Substitutions in an antibody Fv directed at a CoA-binding domain-containing protein

The target was a CoA-binding domain-containing protein from the Terrabacteria group, possibly a single domain of it. Its site consisted mainly of helices and loops, with both charged and nonpolar side chains.

Target sequence: MVSRERLDEFIRAHRWAVVGASEDRSKFGNITYRELLSRGKEVYPVNPKAERVEGATCYPSLTALPQPVDRVLIVVPPKQGEAVVKEALEAGVDKVWFQPGAESDEALAYCEAHGMEAIAGHCILRTR

Starting Fv: VH: QVQLQHSGGGLEQPGGSLRISCAASGFTNSRLPMSWVRQAPGKGLQWVSTILGSPSNTHYADSVRGRFTVSRDTSKNMVYLQMNSLRVEDTALYYCVKNPGRREFWGQGTLVTVSS VL: DIQMTQSPATLSVSPGETVTLSCRASQSVGDSVAWYRHKAGQAPMILVSGASTRASGAPARFSGSGYGTEFTLTITSLQSEDFAVYYCLQKNIWPRTFGQGTKVEVK

Co-folded model of the target and the binder:
Amino acid sequence: MVSRERLDEFIRAHRWAVVGASEDRSKFGNITYRELLSRGKEVYPVNPKAERVEGATCYPSLTALPQPVDRVLIVVPPKQGEAVVKEALEAGVDKVWFQPGAESDEALAYCEAHGMEAIAGHCILRTR
Amino acid sequence: QVQLQHSGGGLEQPGGSLRISCAASGFTNSRLPMSWVRQAPGKGLQWVSTILGSPSNTHYADSVRGRFTVSRDTSKNMVYLQMNSLRVEDTALYYCVKNPGRREFWGQGTLVTVSS
Amino acid sequence: DIQMTQSPATLSVSPGETVTLSCRASQSVGDSVAWYRHKAGQAPMILVSGASTRASGAPARFSGSGYGTEFTLTITSLQSEDFAVYYCLQKNIWPRTFGQGTKVEVK
């Protein structure tokens, strides 16, 4: 069980990627992206099917990012989650946040096996 | 049973070229980040270059950018550093480093000496 | 580039003592700092990642803390293998940069 103190420390990080970012403003991939920006974060949208999100360059993958990120927010269906966490590690990131419903047993097991920190069961919109 | 084995070091003249390599074994993911770190005689550690899972995502220290090229062969779990336009300042012990998340693995290093 | 400045440059101490090493970044690097021990003739060993997370295989006597620009490594009950050079490394922005090192030597 993740402590409130650890959630606060996790969220304090400045540079994030949002995997599953979307141009559709009604989707959580857009809502969370805009929310992190409004908190003053440096945020990279990642989606292989989009060229831009909210006017920013959208990257096709985590390994294509131009700067290291401290955290990855995962807003994709759970079947994609293991591939995303593997890609995060390949991009040098070992701290990931699954939005509610994005996690899977396979993705969480991968994180545990590789010493990655994974937040699940907490919505980033309601954690400051 | 994780091992990082170096090869390709040696002596070169200023302006010359050398390729050093590092073979990784015992890893199930051949796309994990690989880095080169060097230490010149009497100096501290210097990060030189990193290649990420995507082969085109490469990064370099300012002192080597444009002269060194990092590359990998993921099918053989190999990383290479092509060093061109060598300078005396490039004389160092070069380590390859692989970072599978919670633990870093370092090779034993290979010596590159640049002198006339 | 981000400059990492370590202090003190050299620390003379006896086995069994507790020491604290400092690392300061020229601009904020969040918690993206790792600490290494480097003994002559051996490859460096990672001790701490993410400013405060003890690396797998690192002895429990090592602990790190810090956020932003100021970071510390604490070594409790110094052992013979701890007389070495210690480096901090920031991973927040390319290029990654090491501090210049702190040498811990026997008094």
């Amino acid at each position: 069980m993740v402590s409130r103190e650890r959630l606060d420390e996790f969220i304090r990080a400045h540079r994030w990627a949002v995997v599953g970012a979307s141009e559709d403003r009604s989707k959580f991939g857009n809502i969370t992206y805009r929310e992190l920006l409004s908190r003053g974060k440096e945020v990279y949208p990642v989606n292989p099917k989009a060229e831009r999100v909210e006017g920013a360059t959208c990257y096709p993958s985590l390994t294509a990012l131009p700067q290291p990120v401290d955290r990855v927010l995962i807003v994709v269906p759970p079947k994609q989650g293991e591939a995303v966490v593997k890609e995060a590690l390949e991009a040098g990131v070992d701290k990931v946040w699954f939005q509610p419903g994005a996690e899977s047993d396979e993705a969480l097991a991968y994180c545990e096996a590789h010493g990655m920190e994974a937040i699940a069961g907490h919505c980033i919109l309601r954690t400051r | 049973q994780v091992q990082l084995q170096h090869s390709g070091g040696g002596l070169e003249q200023p302006g010359g070229s050398l390729r050093i390599s590092c073979a990784a074994s015992g890893f199930t993911n051949s796309r994990l980040p690989m880095s080169w770190v060097r230490q010149a005689p009497g100096k501290g550690l210097q990060w030189v270059s990193t290649i990420l899972g995507s082969p085109s995502n490469t990064h370099y220290a300012d002192s080597v950018r444009g002269r060194f090229t990092v590359s990998r062969d993921t099918s053989k779990n190999m990383v290479y550093l092509q060093m061109n336009s060598l300078r005396v300042e490039d004389t160092a012990l070069y380590y390859c480093v692989k970072n599978p998340g919670r633990r870093e693995f370092w090779g034993q290093g290979t010596l590159v000496t640049v002198s006339s | 580039d981000i400059q990492m400045t370590q202090s003190p440059a050299t620390l003379s101490v006896s086995p069994g003592e507790t020491v604290t090493l400092s690392c300061r970044a020229s601009q904020s690097v969040g918690d993206s700092v790792a600490w290494y021990r480097h003994k002559a003739g051996q490859a460096p060993m990672i001790l701490v990642s993410g400013a405060s997370t003890r690396a797998s295989g690192a002895p429990a006597r090592f602990s790190g803390s810090g956020y932003g620009t100021e970071f510390t490594l604490t070594i409790t009950s110094l052992q013979s293998e701890d007389f070495a050079v210690y480096y901090c490394l920031q991973k927040n922005i390319w290029p990654r940069t090491f501090g210049q090192g702190t040498k811990v030597e026997v008094k």

Binder residues are labelled VH or VL and numbered sequentially along each chain, and residues without a chain label belong to the target. All structures and effects described here came from computation, and none was measured in an experiment. Each step was compared with the parent, the best design up to that point.

The first step substituted D to Q at VL position 31, in CDR-L1. The aspartate formed a salt bridge with target R71 while lying near the like charge of D70. The predicted effect was strongly negative, and the variant could not be placed reliably on the target. Glutamine is neutral, so losing the salt bridge probably outweighed any relief from repulsion.

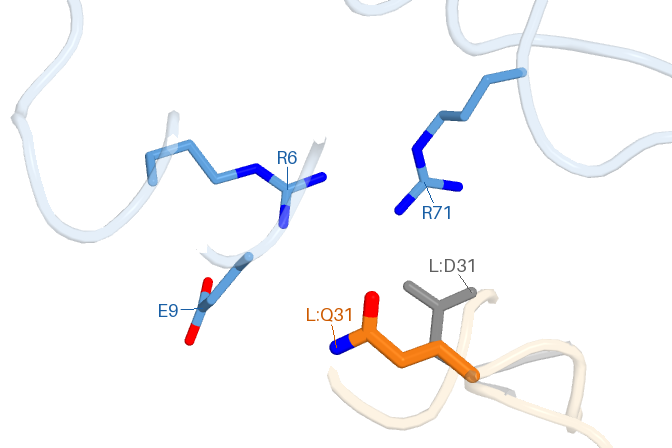
D to Q at VL position 31, overlaid on the parent's pose, with the old side chain gray, the new one orange and target R6, E9 and R71 blue. Here and below, any dashes link polar atoms that lie close in one sampled model; the description keeps to bonds found in a majority of the models.

Step 2 changed R to L at VH position 102, in CDR-H3, where the arginine rested against target G115. This had a large negative predicted effect and left the binding arrangement uncertain. Arginine's reach and polarity may have suited this target loop better than a shorter, branched hydrocarbon.

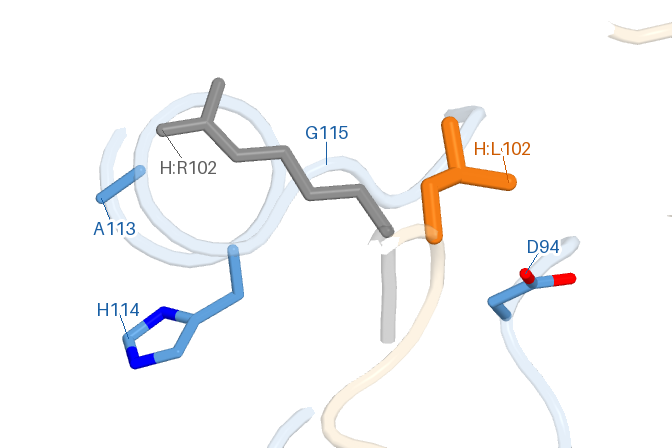
R to L at VH position 102, overlaid on the parent's pose, with target D94, A113, H114 and G115.

In step 3, L to Y at VH position 32 altered a CDR-H1 residue that lay against target L89. The predicted effect was strongly negative, and no dependable pose emerged. A larger, more rigid ring plausibly fitted poorly where two leucines had met.

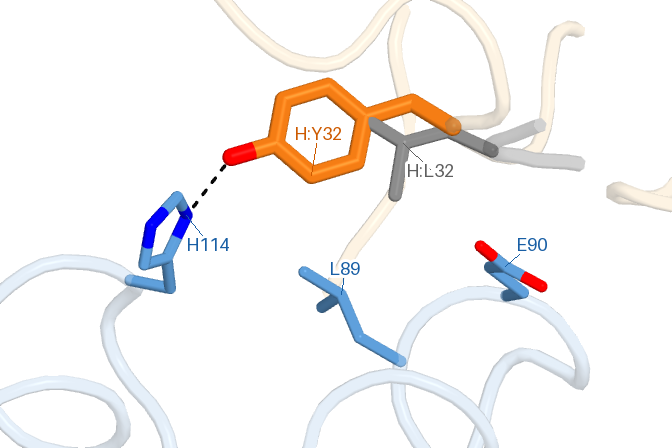
L to Y at VH position 32, with target L89, E90 and H114.

Step 4 combined G to A at VH position 101 with D to G at VL position 31. The glycine grazed target L89, D94 and H114, and the aspartate paired with R71. Together the substitutions had a negative predicted effect, with no well-defined pose. Loss of the salt bridge was again a possible cause, but it could not be separated from the added methyl group in CDR-H3.

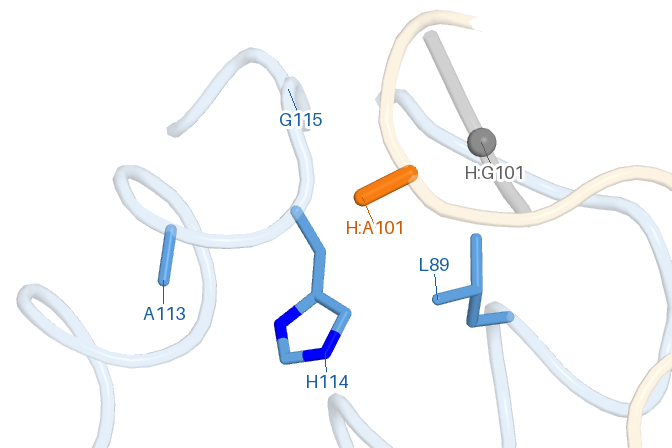
G to A at VH position 101, overlaid on the parent's pose, with target L89, A113, H114 and G115.

Step 5 substituted M to A at VH position 34, a CDR-H1 residue with no consistent target contact. The predicted effect was positive, and the variant became the parent. Alanine made no lasting contact either, so the interface did not explain the gain. A smaller side chain may have changed how the loop was supported.

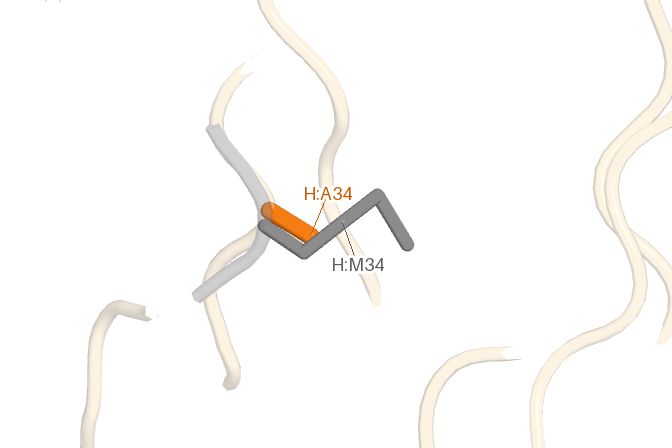
M to A at VH position 34, with no target residue near enough to be drawn.

Step 6 paired L to A at VH position 32 with P to R at VH position 33. The leucine had contacted target L89, and the proline E90. A strongly negative predicted effect followed, and the complex could not be modelled with confidence. Trimming a nonpolar contact, freeing the backbone from proline's constraint or adding arginine's bulk could each have contributed.

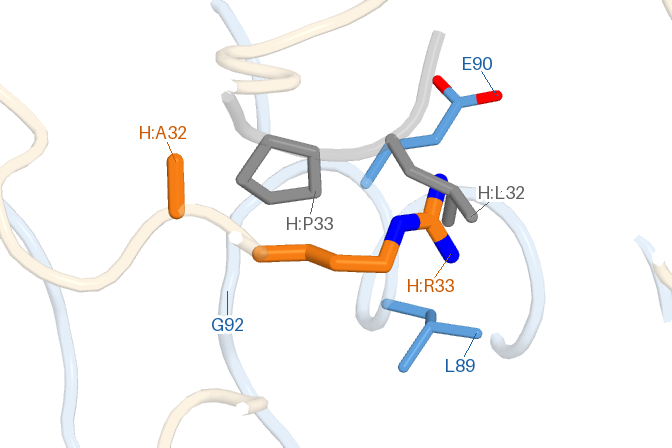
L to A at VH position 32 and P to R at VH position 33, with target L89, E90 and G92.

Step 7 introduced S to N at VH position 30 and K to R at VL position 91. The serine, in CDR-H1, had no persistent target contact, while the lysine, in CDR-L3, only brushed P68. The predicted effect was strongly positive, and both were carried forward. The new residues engaged the target no more than the old ones, although VH R103 now packed against G115. An indirect adjustment of the loops was possible, and neither substitution could be credited alone.

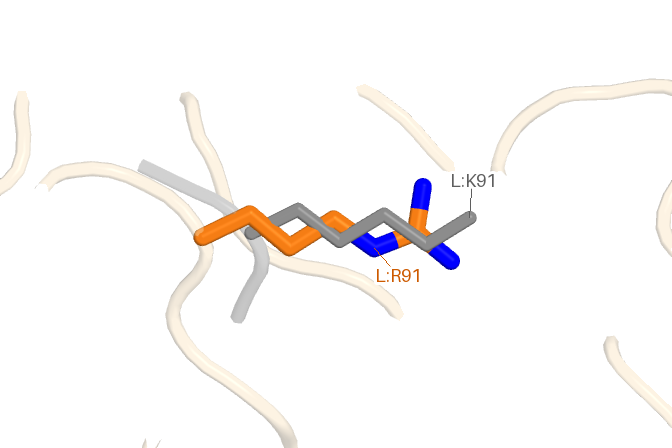
K to R at VL position 91, with no target residue near enough to be drawn.

Step 8 changed G to F at VH position 101, where the glycine made only marginal contact with target D94. Its predicted effect was strongly negative. The binder shifted, and the phenylalanine settled against T63. VH N29 lost its hydrogen bond and packing with E90, and VH R103 lost a hydrogen bond to the A113 backbone. The original arrangement apparently had no room for the ring.

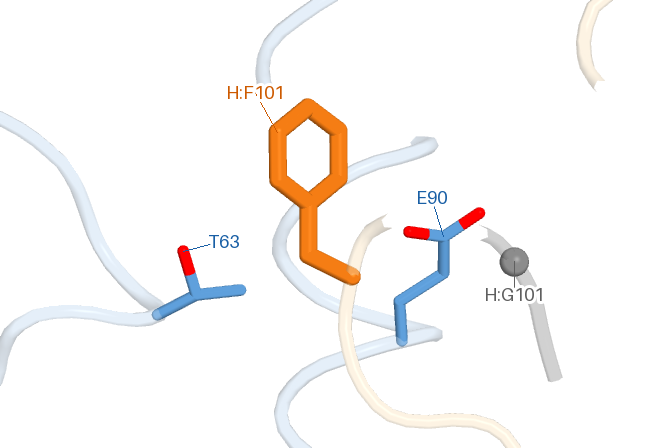
G to F at VH position 101, with the parent overlaid on the variant's pose beside target T63 and E90.

In step 9, S to D at VH position 54 replaced a CDR-H2 serine that sat against target T63. The predicted effect was positive, so the aspartate was kept. It preserved the T63 contact, while VH R103 ceased to pack against G115. These contacts did not account for the improvement, though a more favorable local charge was conceivable.

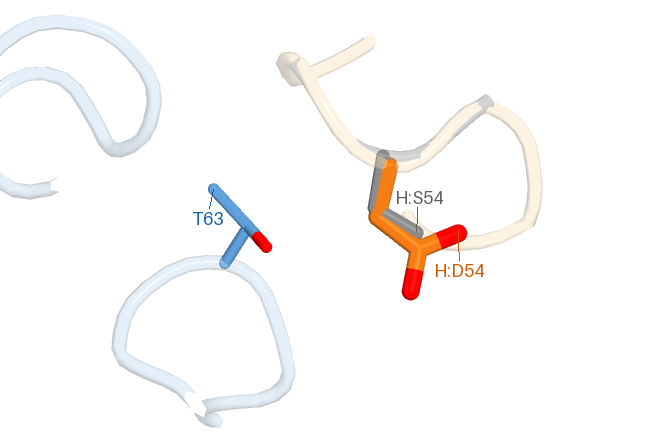
S to D at VH position 54, with target T63.

Step 10 applied L to Y at VH position 32 to the updated parent, whose leucine still touched target L89. Here the predicted effect was negative, although tyrosine maintained that contact. Taken with step 3, this suggested that leucine matched the nonpolar patch better than a large ring bearing a hydroxyl group.

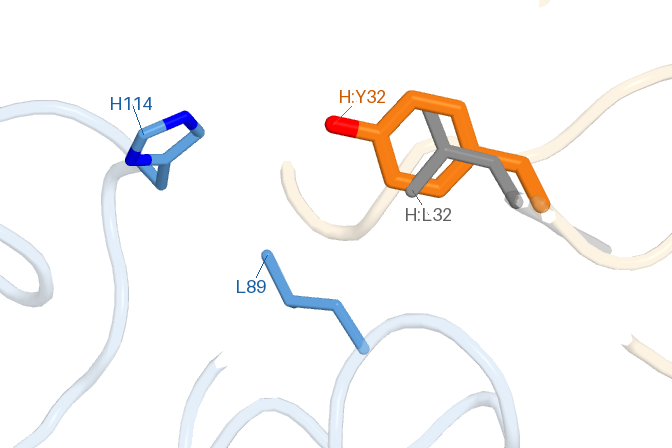
L to Y at VH position 32, with target L89 and H114.

Step 11 substituted G to R at VH position 101, where the glycine lightly touched target L89, D94 and H114. The result was a large negative predicted effect. Arginine formed a hydrogen bond to the A113 backbone and leaned on H114, but VH L52 lost its contact with A91. Every variant with a side chain here had fared worse, alanine only alongside another substitution, so glycine's small size or backbone freedom probably mattered.

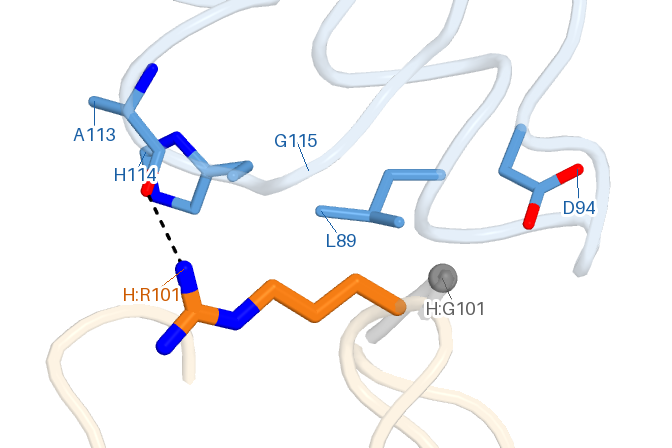
G to R at VH position 101, with target L89, D94, A113, H114 and G115.

Step 12 changed R to L at VH position 31, in CDR-H1, where the arginine both packed against target E90 and formed a salt bridge with it. The predicted effect was negative. Leucine retained the packing but could not pair with the carboxylate, which pointed to the positive charge as the useful feature.

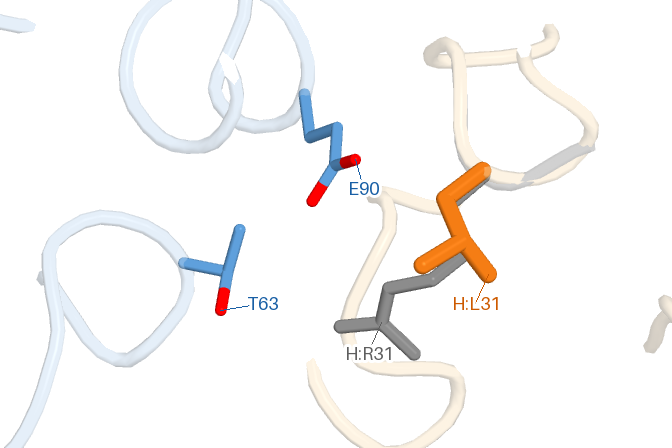
R to L at VH position 31, with target T63 and E90.

Step 13 introduced P to E at VH position 100, in CDR-H3, where the proline rested on target L89. With a positive predicted effect, this variant became the parent. The glutamate packed against H114 and formed a hydrogen bond with it. VH R102 also gained hydrogen bonding to the G115 backbone, including through its own backbone, and VL N92 gained a hydrogen bond to R15. A carboxylate can accept a hydrogen bond from histidine, and the change may have helped seat the neighboring loops.

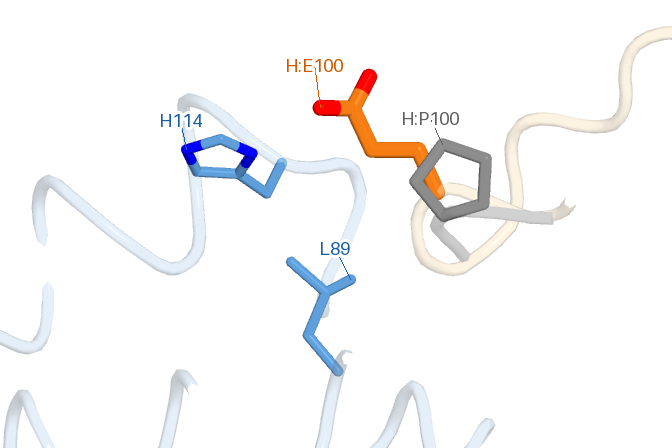
P to E at VH position 100, with target L89 and H114.

Step 14 substituted E to T at VH position 100, replacing the glutamate bonded to target H114. The predicted effect proved negative. Threonine only skimmed L89 and H114, and both the bond between the VH R102 and G115 backbones and the added bond from VL N92 to R15 disappeared. Since threonine also lacks proline's ring, the earlier gain probably depended on glutamate's length or charge as well as any backbone freedom.

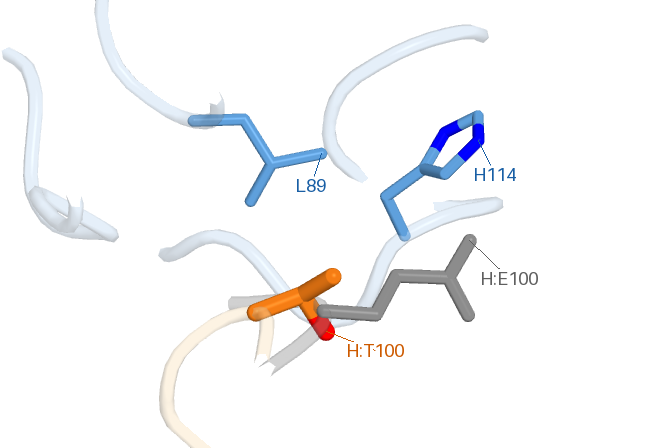
E to T at VH position 100, with target L89 and H114.

The best design overall came from step 13. In VH it carried S to N at position 30, M to A at position 34, S to D at position 54 and P to E at position 100, and in VL it carried K to R at position 91. Relative to the start, the combined predicted effect was strongly positive, and the interface was modelled with confidence.

Final Fv: VH: QVQLQHSGGGLEQPGGSLRISCAASGFTNNRLPASWVRQAPGKGLQWVSTILGDPSNTHYADSVRGRFTVSRDTSKNMVYLQMNSLRVEDTALYYCVKNEGRREFWGQGTLVTVSS VL: DIQMTQSPATLSVSPGETVTLSCRASQSVGDSVAWYRHKAGQAPMILVSGASTRASGAPARFSGSGYGTEFTLTITSLQSEDFAVYYCLQRNIWPRTFGQGTKVEVK

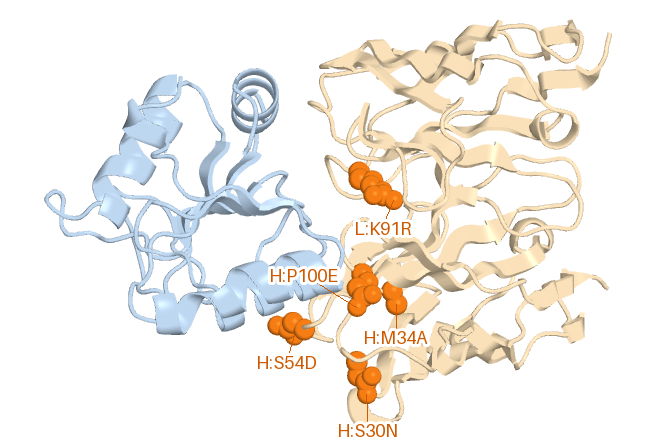
The final complex, with the target pale blue, the binder pale orange and the side chains that differ from the start as orange spheres.

The predictions favored a binder that surrounded target E90, with a positive charge at VH 31, hydrogen bonds from VH N29 and the VH G53 backbone, and packing from VH P33. They also favored leucine at VH 32 against L89, glutamate at VH 100 reaching H114, glycine at VH 101, arginine at VH 102 along G115, and aspartate at VL 31 opposite R71. Aspartate was preferred to serine at VH 54 for unclear reasons, and other gains came from residues with little or no target contact.

Further modelled contacts were never varied, including VH N57 with the T63 and L65 backbone, VL S32 with D70, VL Y67 with R12, VL N92 with R15, and VL W94 with Q67 and P68. The predictions disfavored neutralizing either salt bridge, placing tyrosine at VH 32 or leucine at VH 102, shortening VH 100 to threonine, and adding bulk at VH 101, even when that bulk made new contacts.